# Substitutions in a minibinder against a UPF0234 protein

The target is CL658_03465, a bacterial protein of the UPF0234 family. Its site is mostly helical, with adjoining loops, and mixes charged and nonpolar side chains. A 74-residue helical minibinder lies across it.

Target sequence: MADKHSFDIISKINLQQLDDAINQALREISNRYDLKDSKTTLEFNNTDNILTLESENDYKLTAAKDIFNNHLIKRKISIKAFNFHDPEKATGSRIRQKATVQQGIPQEKSKEIVKFIKSLNTKTQAQITGDSLRVTGKKIDDLQTIIQELKNSSIDCAMSFENFK

Starting binder: SAEREMRRATELIREGRISFREYDRRMDAILDGADFNLDGVDQSNERARLIVEALRDGDITRQQFYRLLAFFGL

Modelled complex:
């Protein structure tokens, strides 16, 4: 049997860890002198995968988002999974920003990843499998090169590399 | 310098003189050509270390990396 190696490219957010990140971000916000009275809210709706951030003004919205992003990275949750839309006016001169939260790899991003992997000219095959990808090759070094190049790439897509064989 | 321009943009949004969208536009423009190196990041600071790790793992963009460092004064 020929030695073939593979790994999967996936994107799946652990909802318990997301909830933890939200709670810790709100706690840090409530403790910061510049934000403690902002009445900031941060809520995730699991039905439509929409995260909603609301705060007192533009500055406090920006600050709350940076604090939230810090708590995401502490839990190894990719910030790229959170596609924030333009801010909108909310009640009482407050400001609100919604994010679509990526679950799985979108089809357009999967095509971009396949094209990127092909451009590396390794002896590998990238295959789209639903909302994930599988990369197969004979040399582990080729697979490691692909992982490193994807991590260094400008592709705006949350990616985890798992199921190494 | 990129650092001076980022500090100015932060002052402006804090003072309510520019919107969230204008702040984002300015930060993106400043960081588009910026050449930051990791030598200036004190990785004994836990927050800074985690931000550097997130960049290496591909969990944040280069622009998000610099924004987080700037926001936390790292």

All structures and effects on binding described here come from a prediction model and are plausible estimates, not measurements. Each variant carries substitutions in the binder and is compared with the baseline, the best design up to that point.

## Asp59Gly and Phe72Lys

This pair is predicted to weaken binding. Gly59, in a binder loop, keeps backbone hydrogen bonds to target Ser78 and Ile79. In helix 4, Phe72 rests against target Ile67 and Asn70, whereas Lys72 finds no lasting partner, and binder Arg47 loses its salt bridge to target Glu28. The missing ring is a plausible cause, though the glycine may contribute.

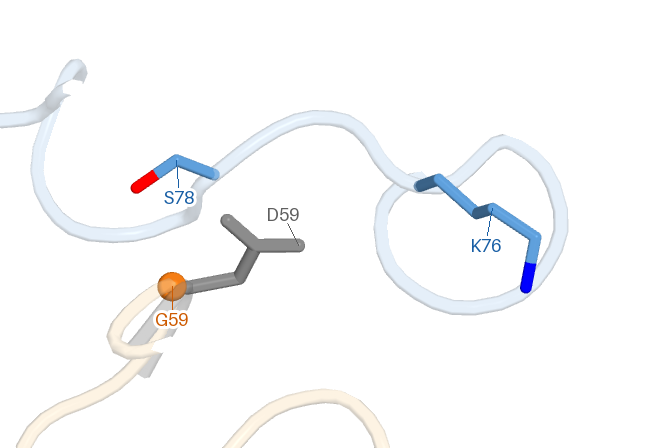
Asp59Gly near target Lys76 and Ser78, with the old side chain in gray, the new in orange and target residues in blue. Only one of the repeated predictions is pictured each time, with dashes for its possible hydrogen bonds; the text counts only contacts that most of the models share.

## Arg14Met and Gly58Arg

Predicted binding is far weaker. In the baseline, Arg14 of helix 1 lies against target Tyr59, and the backbone of loop residue Gly58 hydrogen-bonds to target Lys80. The variant cannot be placed reliably on the target, so no new contacts explain the result. An arginine might strain the loop or repel the lysine.

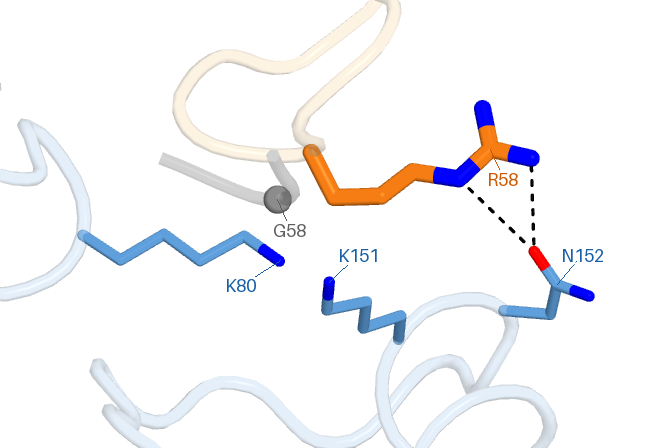
Gly58Arg with target Lys80, Lys151 and Asn152.

## Glu53Asp and Phe71Tyr

These conservative substitutions are expected to weaken binding. Asp53, in helix 3, is one carbon shorter than glutamate and loses the salt bridge to target Lys76. Tyr71, in helix 4, gains a hydrogen bond to target Arg32 but gives up contact with target Ile67. Either loss could outweigh the new bond.

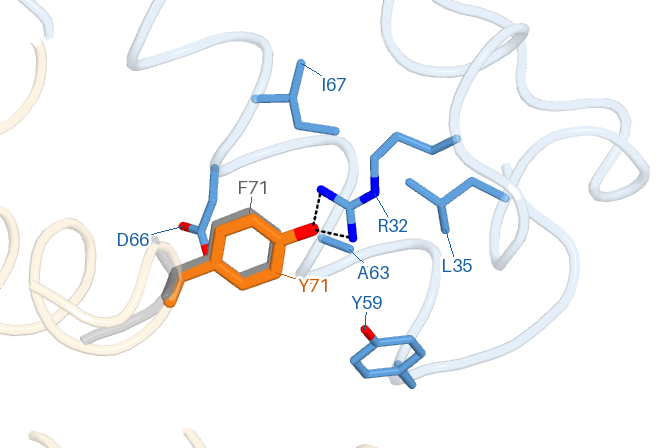
Phe71Tyr among target Arg32, Leu35, Tyr59, Ala63, Asp66 and Ile67.

## Arg21Leu

Arg21Leu is predicted to strengthen binding and enters the baseline. This helix 2 position trades a salt bridge with target Asp86 for contact with target Pro87. Exposed salt bridges often contribute little because water competes for both charges, so covering the nonpolar proline ring may be worth more.

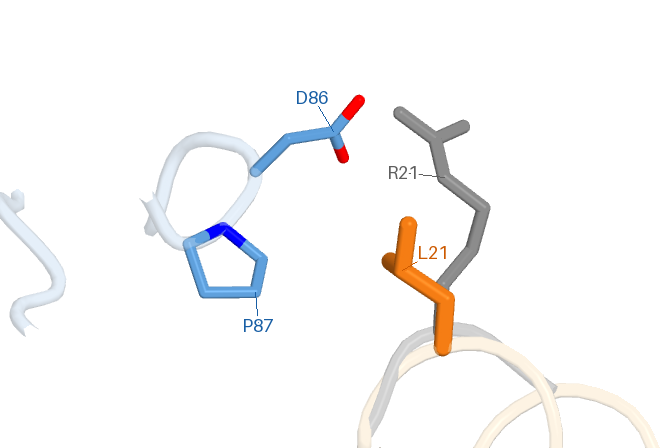
Arg21Leu beside target Asp86 and Pro87.

## Glu53Lys and Ala54Ser

Together, these helix 3 substitutions weaken predicted binding. Lys53 puts a positive charge beside target Lys76, where glutamate forms a salt bridge. Ser54 still touches target Ile73, although it is more polar than alanine. Both variants that remove Glu53 fare worse, which suggests that the bridge matters, but neither isolates it.

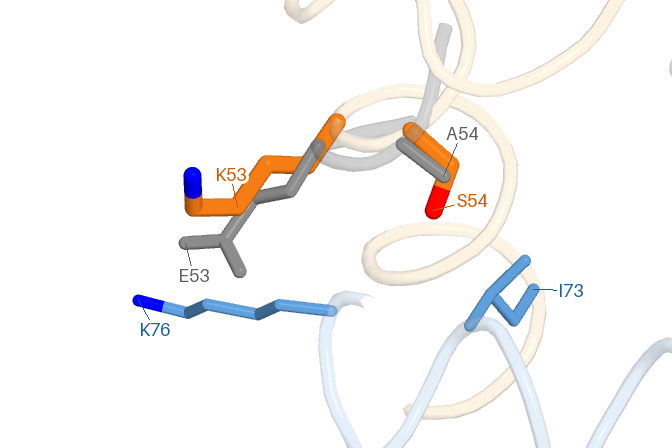
Glu53Lys and Ala54Ser with target Ile73 and Lys76.

## Arg67Gly

Removing this helix 4 side chain is predicted to weaken binding greatly. Arg67 forms a salt bridge with target Asp66, which glycine scarcely reaches. Binder Phe20 and Ile51 also lose contacts. Glycine tends to destabilize helices, so the cost probably includes support for the binder's shape as well as the charge pair.

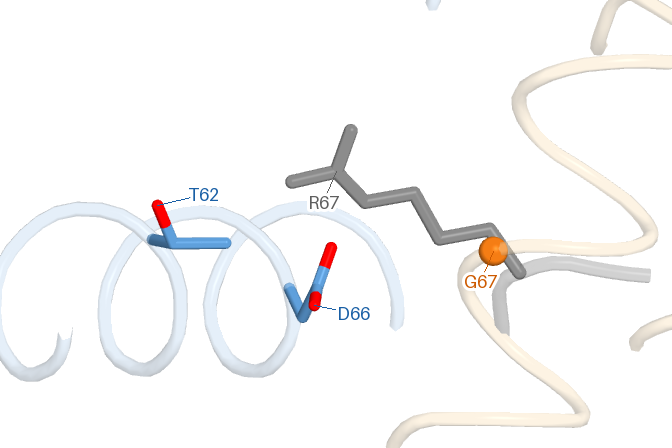
Arg67Gly near target Thr62 and Asp66.

## Ile18Phe and Leu68Phe

The model predicts much weaker binding for this pair. Loop position 18 only grazes target Asp58 with either side chain. In helix 4, Phe68 keeps leucine's contact with target Asp66 and adds Asn69 and Ile79, but binder Phe71 loses target Arg32 and Phe72 loses target Ile67. The larger ring may displace its neighbors, though Phe18 could also disturb the fold.

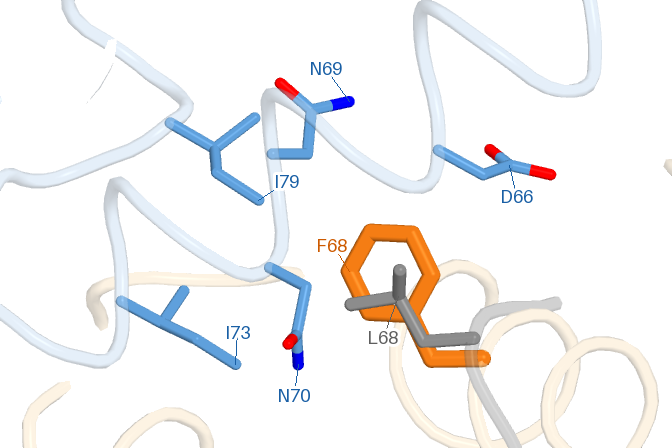
Leu68Phe among target Asp66, Asn69, Asn70, Ile73 and Ile79.

## Ile13Leu and Phe72Tyr

This variant is predicted to strengthen binding, and both substitutions join the baseline. Leu13, in helix 1, keeps contact with target Asp58 and Tyr59 and adds Thr62. Tyr72 leaves target Ile67 but hydrogen-bonds to target Glu28 and Asn70, while binder Arg47 loses its bridge to Glu28. A hydroxyl-bearing ring seems suited to this polar patch, although the gain belongs to the pair.

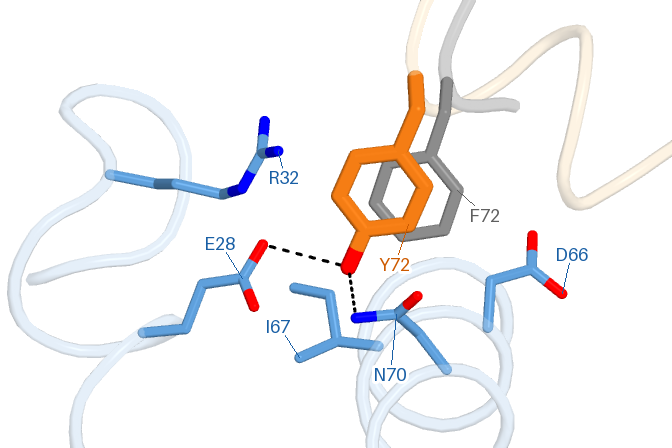
Phe72Tyr with target Glu28, Arg32, Asp66, Ile67 and Asn70.

## Gln64Phe

Weaker binding is predicted here. Both glutamine and phenylalanine at this helix 4 position lie against target Ile79, so the contacts do not explain the difference. A nonpolar neighbor alone does not guarantee a benefit from a more hydrophobic side chain.

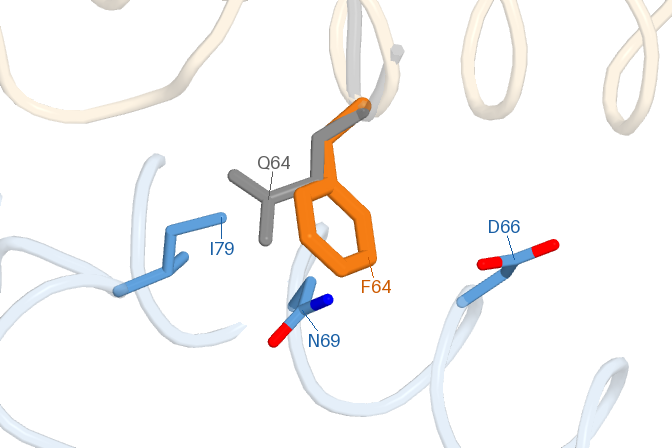
Gln64Phe near target Asp66, Asn69 and Ile79.

## Leu13Met and Phe20Leu

The two substitutions are expected to weaken binding. Met13 touches the same target residues as leucine. In helix 2, Leu20 retains the backbone hydrogen bond to target Asp58 and contact with target Pro87, but loses target Lys65. That loss or methionine's greater flexibility could matter, and the variant cannot separate them.

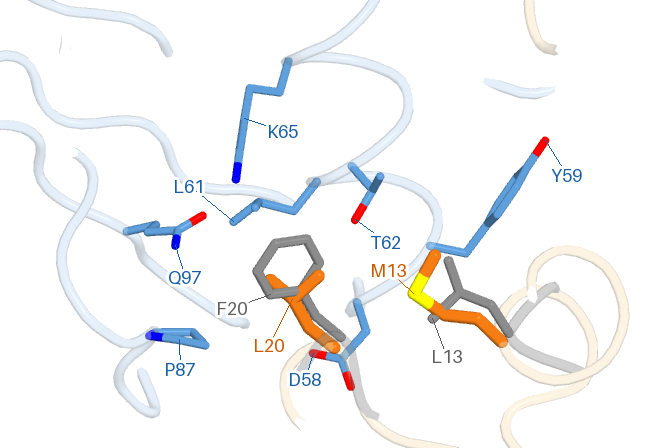
Leu13Met and Phe20Leu with target Asp58, Tyr59, Leu61, Thr62, Lys65, Pro87 and Gln97.

## Phe20Ala and Phe36Leu

This pair is predicted to strengthen binding and is carried forward. Loop position 36 has no persistent target contact before or after. Ala20 keeps its backbone bond to target Asp58 while giving up Lys65 and Pro87, and binder Asp24 now forms a salt bridge with target Lys65. Binder Tyr72 loses its hydrogen bond to target Asn70.

Losing the contact between position 20 and Lys65 is therefore not necessarily harmful. Alanine may leave room for the new bridge in a way that leucine does not, though Leu36 could also help through the fold.

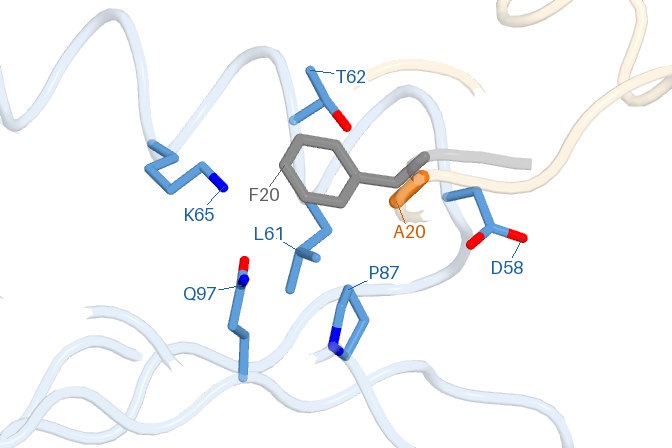
Phe20Ala with target Asp58, Leu61, Thr62, Lys65, Pro87 and Gln97.

## Ser19Thr

Predicted binding is essentially unchanged, and the baseline keeps serine. Either side chain at this loop position only brushes target Asp58, so the added methyl group probably has little to act on.

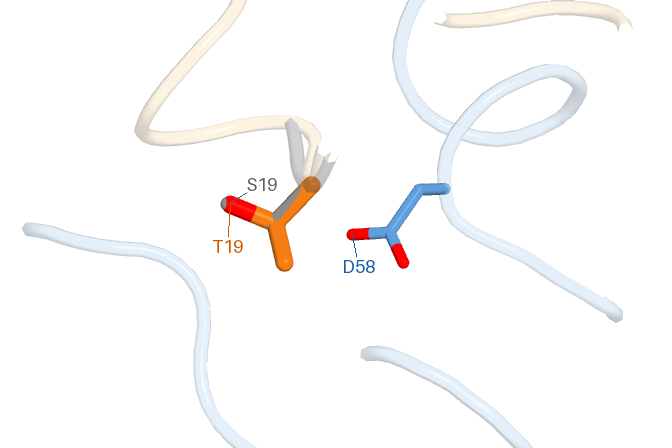
Ser19Thr beside target Asp58.

## Asn37Ser and Gln43Leu

These substitutions make no appreciable difference to predicted binding and are not retained. Both lie in a binder loop without lasting target contacts. A new contact between binder Leu50 and target Lys74 brings no evident benefit.

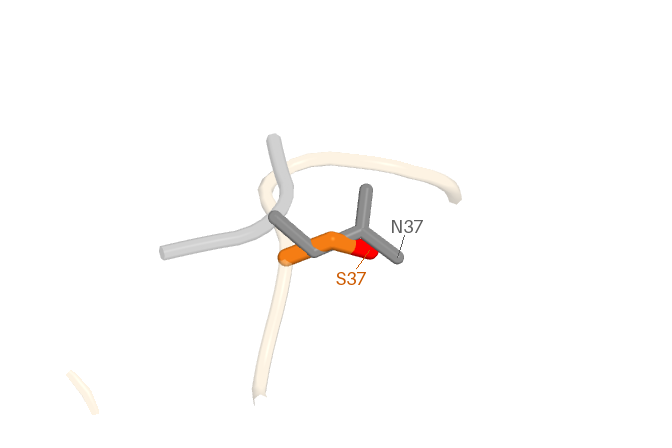
Asn37Ser, with no target residue close enough to be drawn.

## Tyr72Leu

On its own, Tyr72Leu is predicted to weaken binding sharply. Tyrosine hydrogen-bonds to target Glu28 and rests on target Asn70, whereas leucine holds neither. The salt bridges from binder Asp24 and Arg67 disappear too. Leucine, like lysine earlier, fails to engage this patch, suggesting that an aromatic ring helps seat the binder.

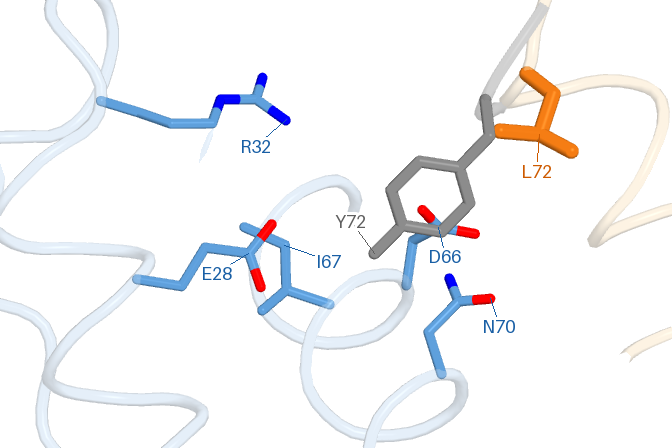
Tyr72Leu with target Glu28, Arg32, Asp66, Ile67 and Asn70.

## Ala20His and Leu21Phe

A large loss of binding strength is predicted. His20 touches target Thr62 and Pro87 but loses the backbone bond to target Asp58, and Phe21 abandons leucine's contacts with target Asp86 and Pro87. Binder Leu13 and Tyr23 also lose their partners. Two adjacent rings may shift this end of the binder, even though a ring at position 20 is accommodated in earlier baselines.

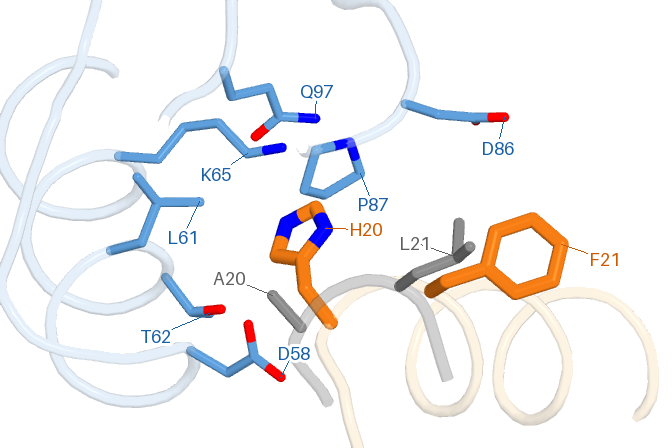
Ala20His and Leu21Phe with target Asp58, Leu61, Thr62, Lys65, Asp86, Pro87 and Gln97.

## Asp57Glu and Asp59Leu

This variant leaves predicted binding about the same, so the baseline stands. Glu57, in helix 3, reaches target Lys151 to form a salt bridge where aspartate makes only glancing contact. Leu59 adds contact with target Lys76 and preserves the backbone bonds to target Ser78 and Ile79. The added contacts yield no clear net gain.

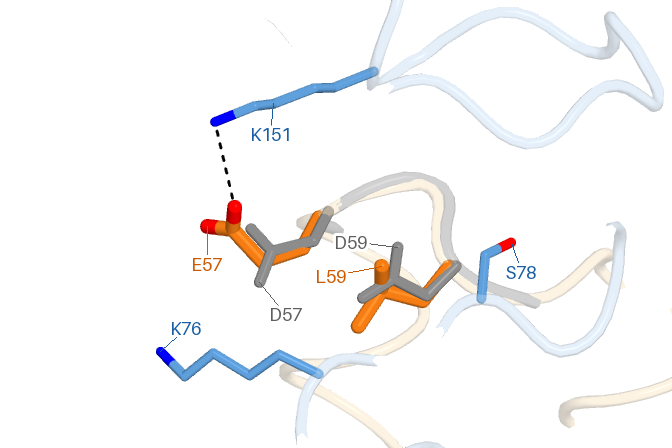
Asp57Glu and Asp59Leu with target Lys76, Ser78 and Lys151.

## The final design

The best design combines Ile13Leu, Phe20Ala, Arg21Leu, Phe36Leu and Phe72Tyr. It is predicted to bind far more strongly than the starting binder, and its interface is modelled with confidence.

Final binder: SAEREMRRATELLREGRISALEYDRRMDAILDGADLNLDGVDQSNERARLIVEALRDGDITRQQFYRLLAFYGL

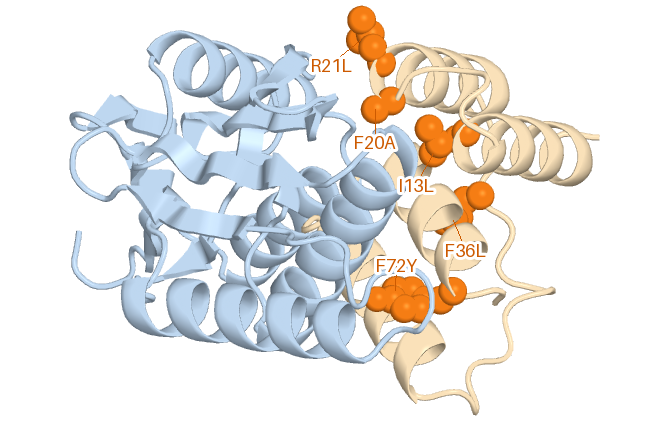
The final complex, with the target in pale blue, the binder in pale orange and side chains that differ from the start as orange spheres.

## What the target wants from a binder

The predictions favor two features of helix 4 most clearly, each tested by a single substitution: Arg67 opposite target Asp66, and Tyr72 against target Glu28 and Asn70. Between them, Phe71 covers target Arg32, Ala63, Asp66 and Ile67.

At the other end of the site, leucine is favored over arginine at binder position 21, against target Pro87. Paired substitutions give less certain support for Leu13 against target Tyr59 and Thr62, and for a small residue at 20 that keeps the backbone bond to target Asp58 while Asp24 pairs with target Lys65.

In helix 3, Ile51 and Ala54 cover target Ile73, and position 53 appears to need an acid long enough to reach target Lys76. The following binder loop holds target residues 78 to 80 largely through its backbone, with Gly58 best left in place.

The predictions argue against glycine at 67, a nonaromatic residue at 72 and phenylalanine at 64. More tentatively, they discourage a positive charge at 53 or 58, extra bulk at 68, and rings at both 20 and 21.